An exposed phenylalanine and methionine lying next to an aspartate pose a problem in recognition: a binder must cover the nonpolar side chains while giving the carboxylate polar partners to replace the water it loses. Such a site occurs on a CcdB family protein from Sphingomonas sp., and the binder here is a nanobody (VHH). All structures and the direction of every binding change are computed predictions, unconfirmed by experiment.

Target sequence: MAQFDAVKLRSGEFVVVLQSDLVDYLPTRLVAPLVPIDEAPSKVDRLNPIVTIDGRQYLIAVHLAATVPARQIGPTEMMLRDYDFMIKAALDILISGF

Starting nanobody: QVQLVESGGGLVQAGGSLRLSCAASGFTEPIDQIRWYRQAPGKEREWVAAIIIVTGSTYYADSVKGRFTISRDNAKNTVYLQMNSLKPEDTAVYYCNVVLPARGESSDNYWGQGTQVTVSA

Predicted starting complex, target first:
């Protein structure tokens, strides 16, 4: 499991890992939900980037980012490292406003 | 046969402009995003800009924001990088990179051969 991997939590939620690999020794992980676009009735533009995974569109709900225990992280289902610039831009909006 | 052809590089004085092109052909699947990277001698390759094909959204590295613009010509499946207010530190080989939609565990990536941009003081 690495930064920007899409994983399922033990509780069944589909999330992307935001936690840097440099701090993977911590017992927690910062994650954001991956919500199918047809189940996300509203979005906030660049704060919620859209990715396509196996032909289905998901919204990354960065404004719903939360920490979970590392033991809740399941196996990687998709590596989203090629979308790091989108995810970082969304985090920049949330944290810094730009 | 997948092909990525960069063009438009060259020598230019500081403060000048260049327009790079990336022509993508031979892809049998829809392209997800097209990106520009650059690599200066002795440095690691760095990301410069990206365009998400489906949405048209554009993204830029901090070092080029306000000076570079990525755009797309849908008719030719070509992506451009307009580089204005060029600085000597922009000197690098610029690479076009095509990313296909994620499937399985990862996305497929394709790289061009690169085009040299040299900015003289």

Numbering is sequential along each chain and follows no antibody scheme. In the starting model, binder Q33, R35, W47, A50, I52 and Y59 surround F85 on a target helix, and I52 and Y59 also cover target M86. In the adjoining target loop, D82 takes hydrogen bonds from binder Q33, R35 and N109, while Y83 pairs with binder D32. CDR3 reaches target D54, M78 and M79. Each variant is compared with the parent sequence, meaning the best design so far.

## Variant 1: L100→I and E105→R

Together, the CDR3 substitutions L100→I and E105→R improve predicted binding. Neither leucine nor isoleucine at 100 keeps a lasting contact with the target. R105 retains the glutamate's main-chain hydrogen bond with target M79 and adds a bond to the backbone of target T76. Replacing a negative charge near target E77 may also help, although this pair cannot separate the two substitutions. Both enter the parent sequence.

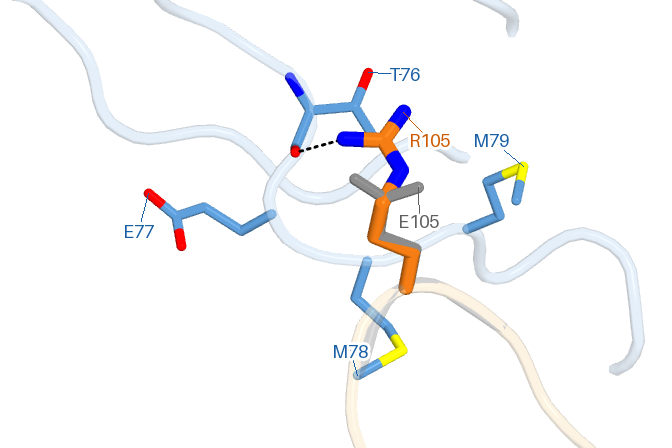
E105→R beside target T76, E77, M78 and M79, with the old side chain gray, the new one orange and target residues blue. Each close-up shows one of several predicted models, with close polar atoms joined by dashes; the description keeps to bonds found in a majority of the models.

## Variant 2: R35→K

With R35→K in CDR1, the design ranks higher. Like arginine, lysine forms a salt bridge with target D82 and a hydrogen bond to its backbone. It also rests against target F85, as arginine does in the starting model but not in the parent sequence. The slimmer cation may fit better between carboxylate and ring. K35 is carried forward.

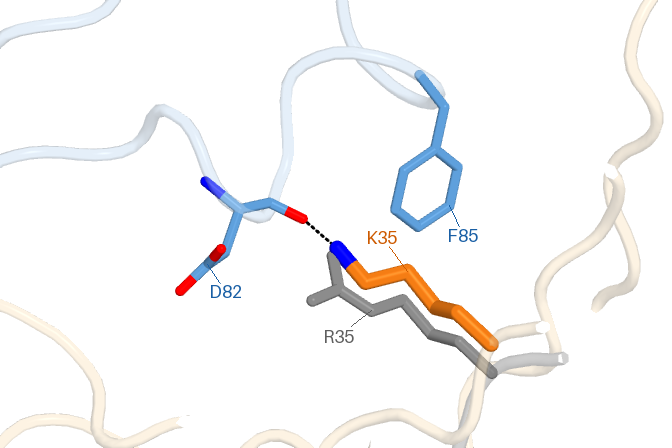
R35→K with target D82 and F85.

## Variant 3: G104→P and R105→S

Combining G104→P with R105→S reduces predicted binding. The hydrogen bonds from these CDR3 positions to target D54, T76 and M79 disappear, and binder A102 leaves target M78. Proline lacks an amide hydrogen and restricts the backbone, which could displace the loop, but serine may share the responsibility. Neither is kept.

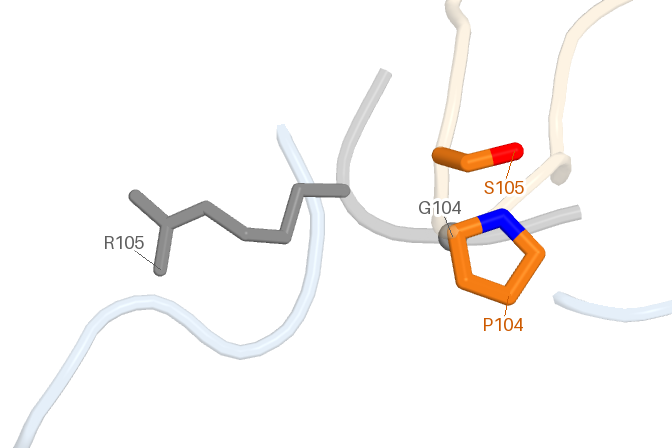
G104→P and R105→S, with the parent binder laid onto the new pose and no target residue near enough to draw.

## Variant 4: D32→Y and N109→D

The variant carrying D32→Y in CDR1 and N109→D in CDR3 ranks far lower and is discarded. In the parent sequence, D32 lies against target Y83 and hydrogen-bonds to it, while N109 bonds to target D82. The variant cannot be placed reliably on the target, so its contacts are unknown. Crowding by tyrosine and repulsion between carboxylates are both plausible causes.

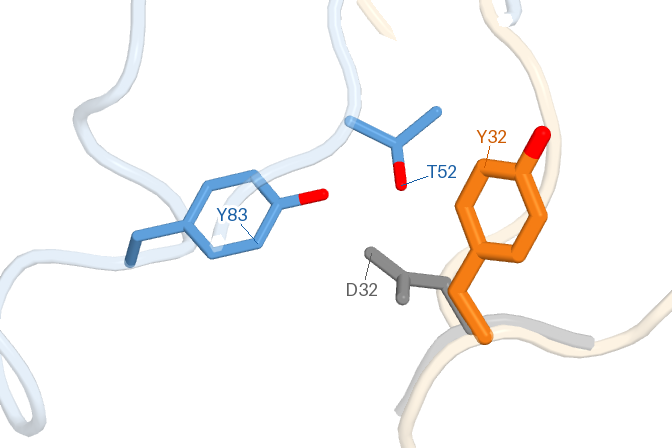
D32→Y near target T52 and Y83, with the variant laid onto the parent's pose.

## Variant 5: S107→K

After S107→K in CDR3, the nanobody is predicted to bind more weakly. Serine only grazes target D82. Lysine brushes target T52, M78, M79, D82 and Y83 without forming a salt bridge, while binder A102 loses target M78 and binder R105 loses its main-chain bond with target M79. The long side chain appears to unsettle its neighbors, and serine stays.

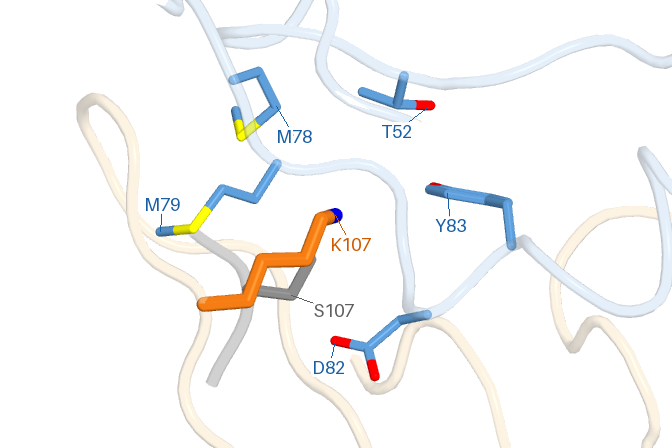
S107→K among target T52, M78, M79, D82 and Y83.

## Variant 6: A102→Y

A102→Y, also in CDR3, ranks lower. The alanine methyl group sits against target M78, whereas tyrosine makes only a glancing contact with target D54. New packing between binder Q33 and target Y83 does not compensate. The ring is probably too large for the space alanine occupies, and the substitution is dropped.

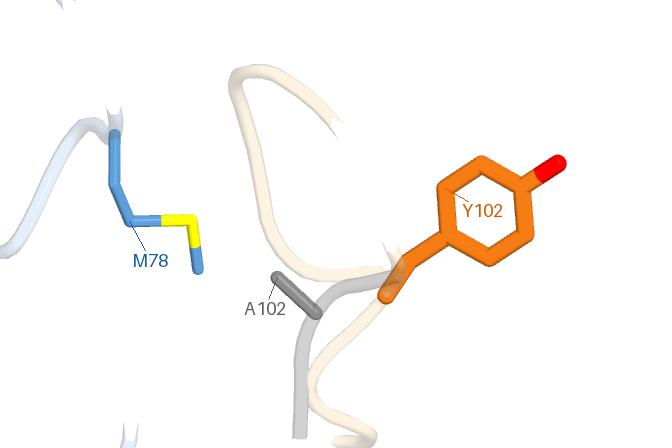
A102→Y beside target M78.

## Variant 7: R103→T

Predicted binding is essentially unchanged by R103→T. Both side chains merely skim target D54, so the arginine has no salt bridge to lose, and its charge seems to contribute little. The parent sequence keeps R103.

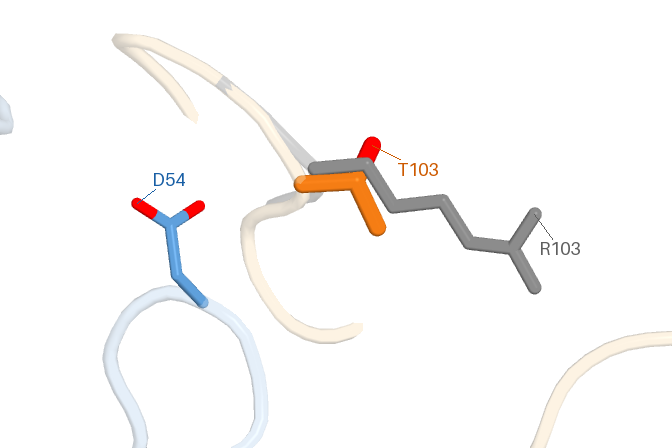
R103→T beside target D54.

## Variant 8: Y59→L

Y59→L in CDR2 greatly reduces predicted binding. Tyrosine spans target R46, F85, M86 and A89, linking a loop to the helix, and with leucine no dependable model of the complex emerges. Hydrophobicity alone appears insufficient: a shorter, branched side chain presumably cannot cover the same surface as a flat ring. Tyrosine is retained.

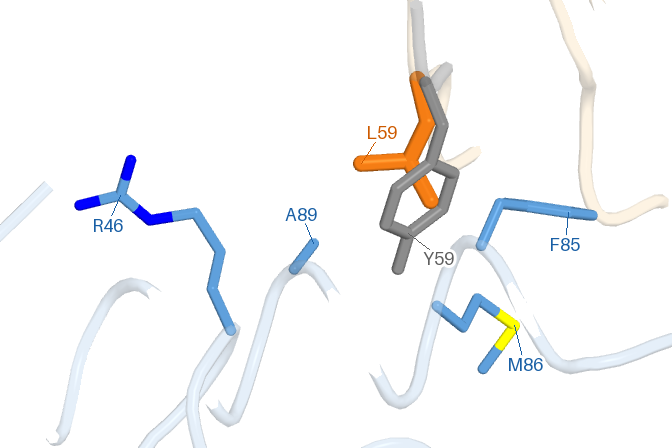
Y59→L with target R46, F85, M86 and A89.

## Variant 9: Y59→W

At the same position, Y59→W ranks about level with the parent sequence. Tryptophan covers the same target residues as tyrosine, although binder D32 loses its packing against target Y83. This suggests that an aromatic face matters more here than the tyrosine hydroxyl. The larger ring brings no net gain and is not adopted.

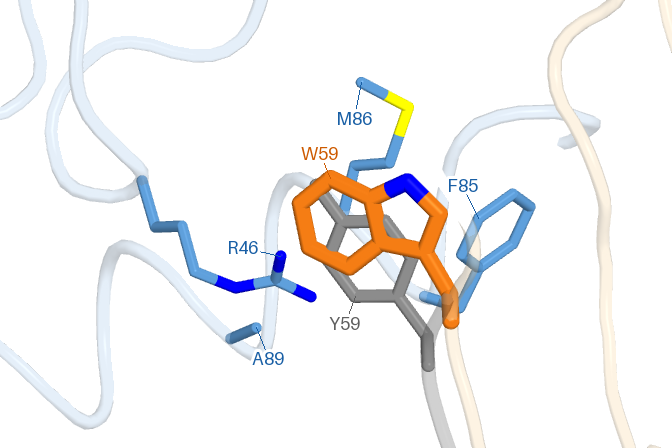
Y59→W with target R46, F85, M86 and A89.

## Variant 10: S57→N

The CDR2 substitution S57→N leaves predicted binding about the same. Serine has no persistent partner on the target, while asparagine hydrogen-bonds to target D45. An exposed bond of this kind may do little more than replace bonds to water. The parent sequence stands.

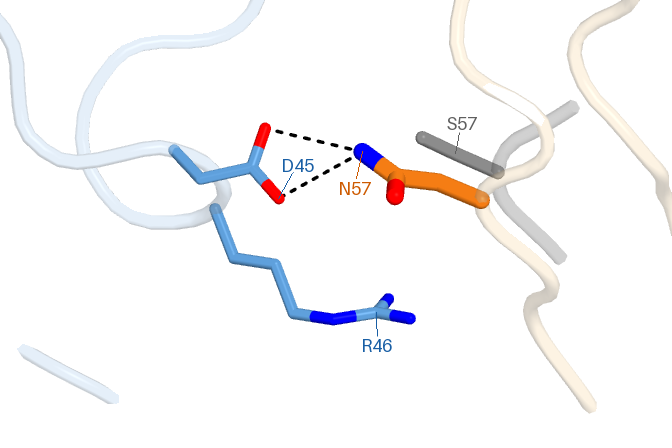
S57→N beside target D45 and R46.

## Variant 11: R105→K

With R105→K, the design is predicted to bind about as tightly as before. Lysine preserves the positive charge and the main-chain bond with target M79 but gives up the bond to target T76, which therefore seems dispensable. Arginine stays.

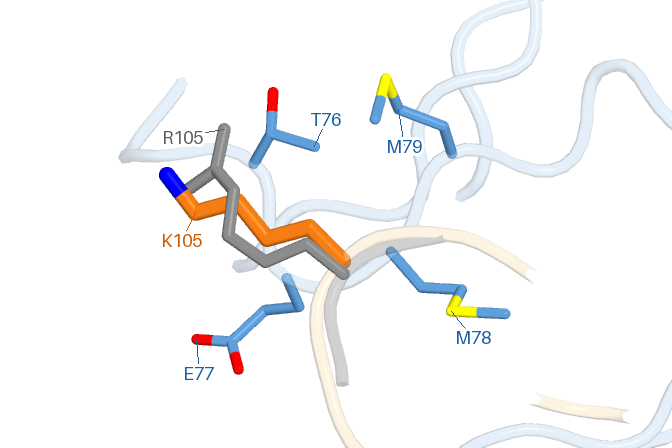
R105→K with target T76, E77, M78 and M79.

## Variant 12: R105→Y

R105→Y makes no appreciable difference to the ranking and is not kept. Tyrosine trades the hydrogen bond to target T76 for packing against T76 and M79, and the main-chain bond with M79 persists. A positive charge is apparently not required here.

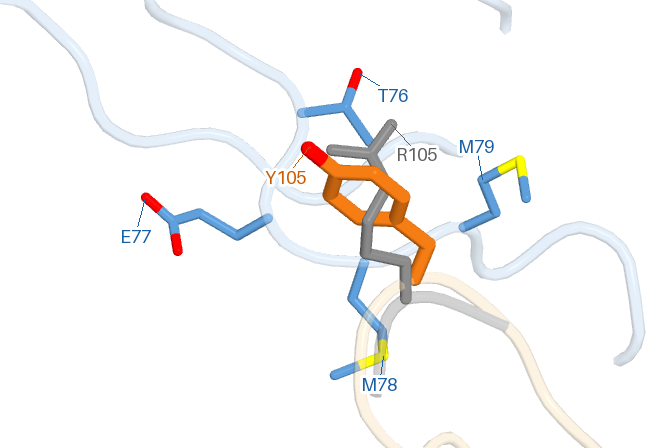
R105→Y with target T76, E77, M78 and M79.

## Variant 13: R105→P

For R105→P, predicted binding is roughly unchanged. The main-chain bond with target M79 survives, presumably through the binder's carbonyl, since proline has no amide hydrogen. The bond to target T76 is lost, as is the salt bridge between binder K35 and target D82, and the contacts do not explain why that costs so little. R105 remains.

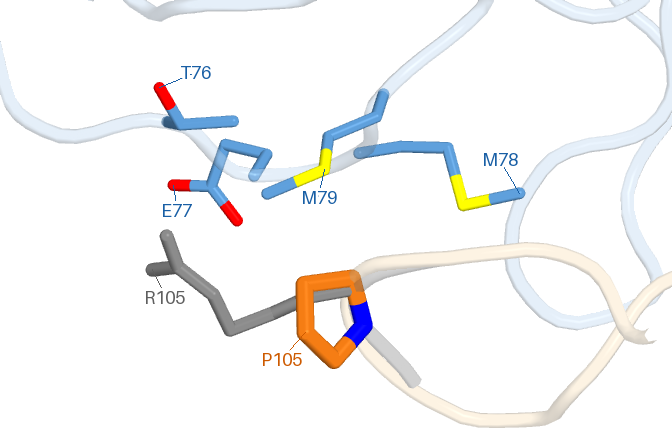
R105→P with target T76, E77, M78 and M79.

## Variant 14: G104→Q and N109→D

Paired, G104→Q and N109→D rank lower. Glycine's backbone bond to target D54 gives way to faint glutamine contacts with target D54, E77 and M78. Aspartate at 109 replaces a hydrogen bond to target D82 with a nearby like charge. Either change could outweigh the new packing of binder S106 against target M79, and both are discarded.

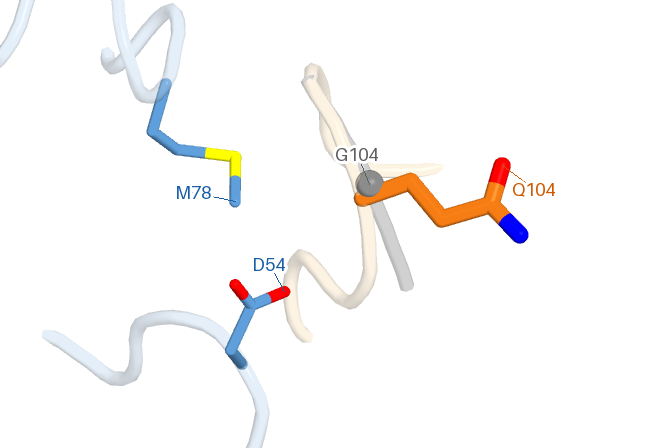
G104→Q near target D54 and M78.

## Variant 15: P30→S and K35→R

A nanobody with P30→S and K35→R in CDR1 is predicted to bind more weakly. Neither residue at 30 engages the target. Arginine at 35 keeps the polar bonds to target D82 but loses lysine's contact with target F85. This agrees with variant 2, though removing proline could also alter the loop. The parent sequence is retained.

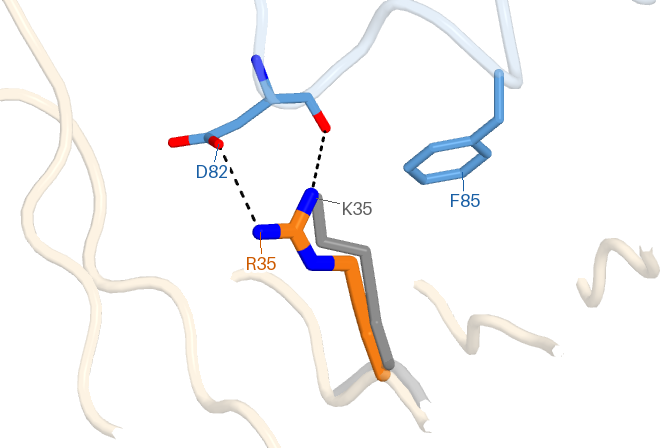
K35→R with target D82 and F85.

## Variant 16: S107→I

Predicted binding is reduced by S107→I. Where serine lightly touches target D82, isoleucine presses a hydrocarbon against it, probably displacing water without offering a hydrogen bond. Taken with the lysine variant, this points to a preference for a small polar residue, and S107 stays.

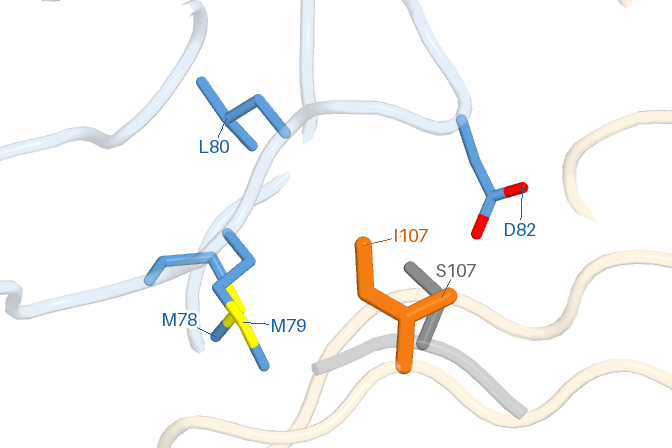
S107→I among target M78, M79, L80 and D82.

## Variant 17: I52→F

The CDR2 variant I52→F ranks lower and is set aside. Phenylalanine keeps isoleucine's contacts with target F85 and M86 and also reaches target Y83, so the contacts alone do not explain the result. The rigid ring may crowd a region that is already well filled.

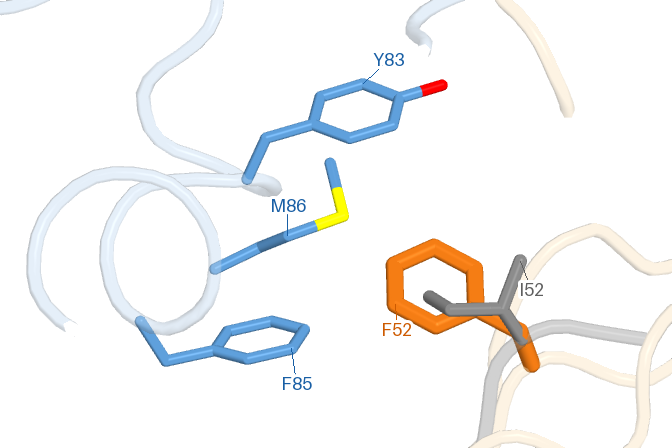
I52→F with target Y83, F85 and M86.

## Variant 18: S57→W

With S57→W, the nanobody is predicted to bind more tightly. Tryptophan lies across target V44, D45 and R46, a loop that serine leaves unengaged, and binder Q33 gains packing against target Y83. Since asparagine's hydrogen bond brings no gain here, broad surface coverage is the likely advantage. W57 joins the parent sequence.

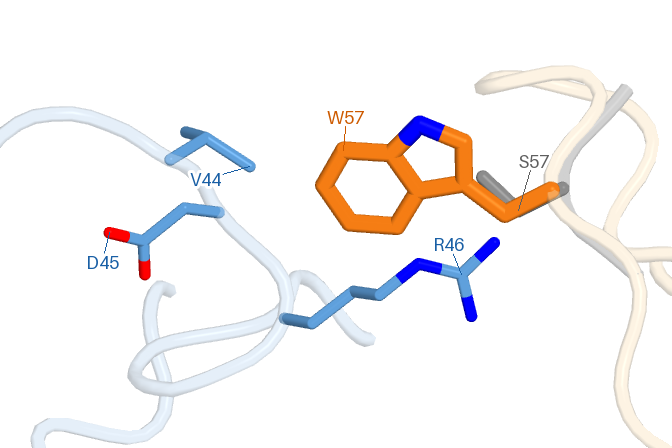
S57→W with target V44, D45 and R46.

## Variant 19: I100→L

The reversion I100→L leaves predicted binding practically unchanged. Neither isomer holds a contact with the target. Elsewhere, binder A102 gains packing against target I53, and binder S107 loses a hydrogen bond that it makes to target D82 in the current parent sequence. The result suggests that the gain in variant 1 comes mainly from position 105. I100 is kept.

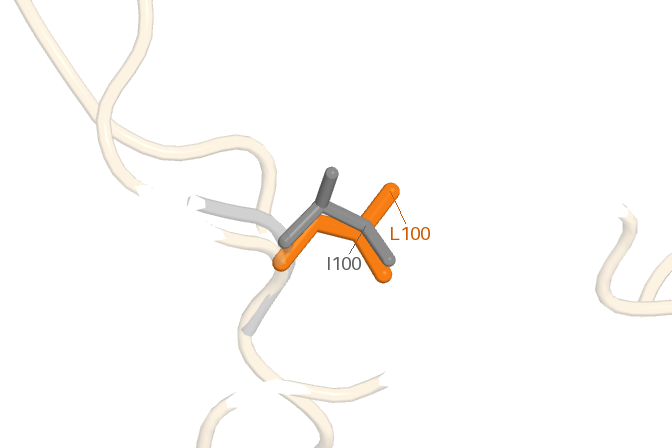
I100→L, with no target residue near enough to draw.

## The resulting design

The best design is variant 18, which carries R35→K, S57→W, L100→I and E105→R. It ranks far higher than the starting nanobody, and its interface is modelled with moderate confidence.

Final nanobody: QVQLVESGGGLVQAGGSLRLSCAASGFTEPIDQIKWYRQAPGKEREWVAAIIIVTGWTYYADSVKGRFTISRDNAKNTVYLQMNSLKPEDTAVYYCNVVIPARGRSSDNYWGQGTQVTVSA

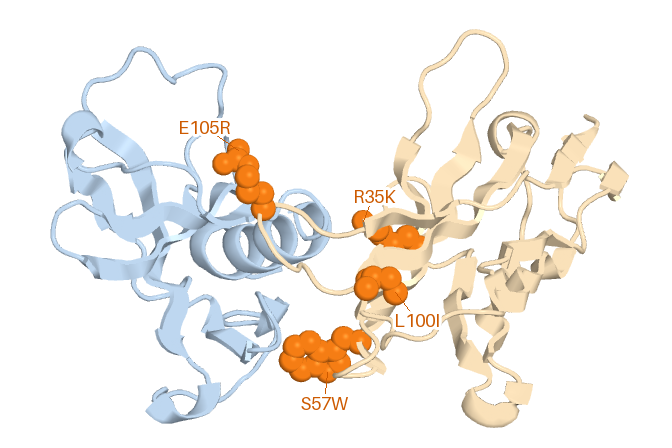
The whole final complex, with the target pale blue, the binder pale orange and side chains that differ from the start as orange spheres.

The predictions favor a binder that encloses target F85 and M86 with W47, A50, I52 and an aromatic residue at 59. Tyrosine and tryptophan both serve at 59, whereas leucine there and phenylalanine at 52 are disfavored. Added bulk pays at binder position 57, where tryptophan covers the target loop from V44 to R46.

Around target D82, the favored arrangement is polar: binder Q33, lysine in preference to arginine at 35, serine at 107 and asparagine at 109, with binder D32 engaging the neighboring target Y83. Lysine and isoleucine at 107 rank lower. So do both variants with aspartate at 109, one of which also replaces D32, though neither substitution is tested alone.

In CDR3, the predictions favor keeping the main-chain bonds to target D54 and M79. Alanine is preferred to tyrosine at 102, and glycine appears the safest choice at 104, on the evidence of paired substitutions. Position 105 accepts arginine, lysine, tyrosine or proline about equally, suggesting that avoiding glutamate there matters more than any particular side-chain contact.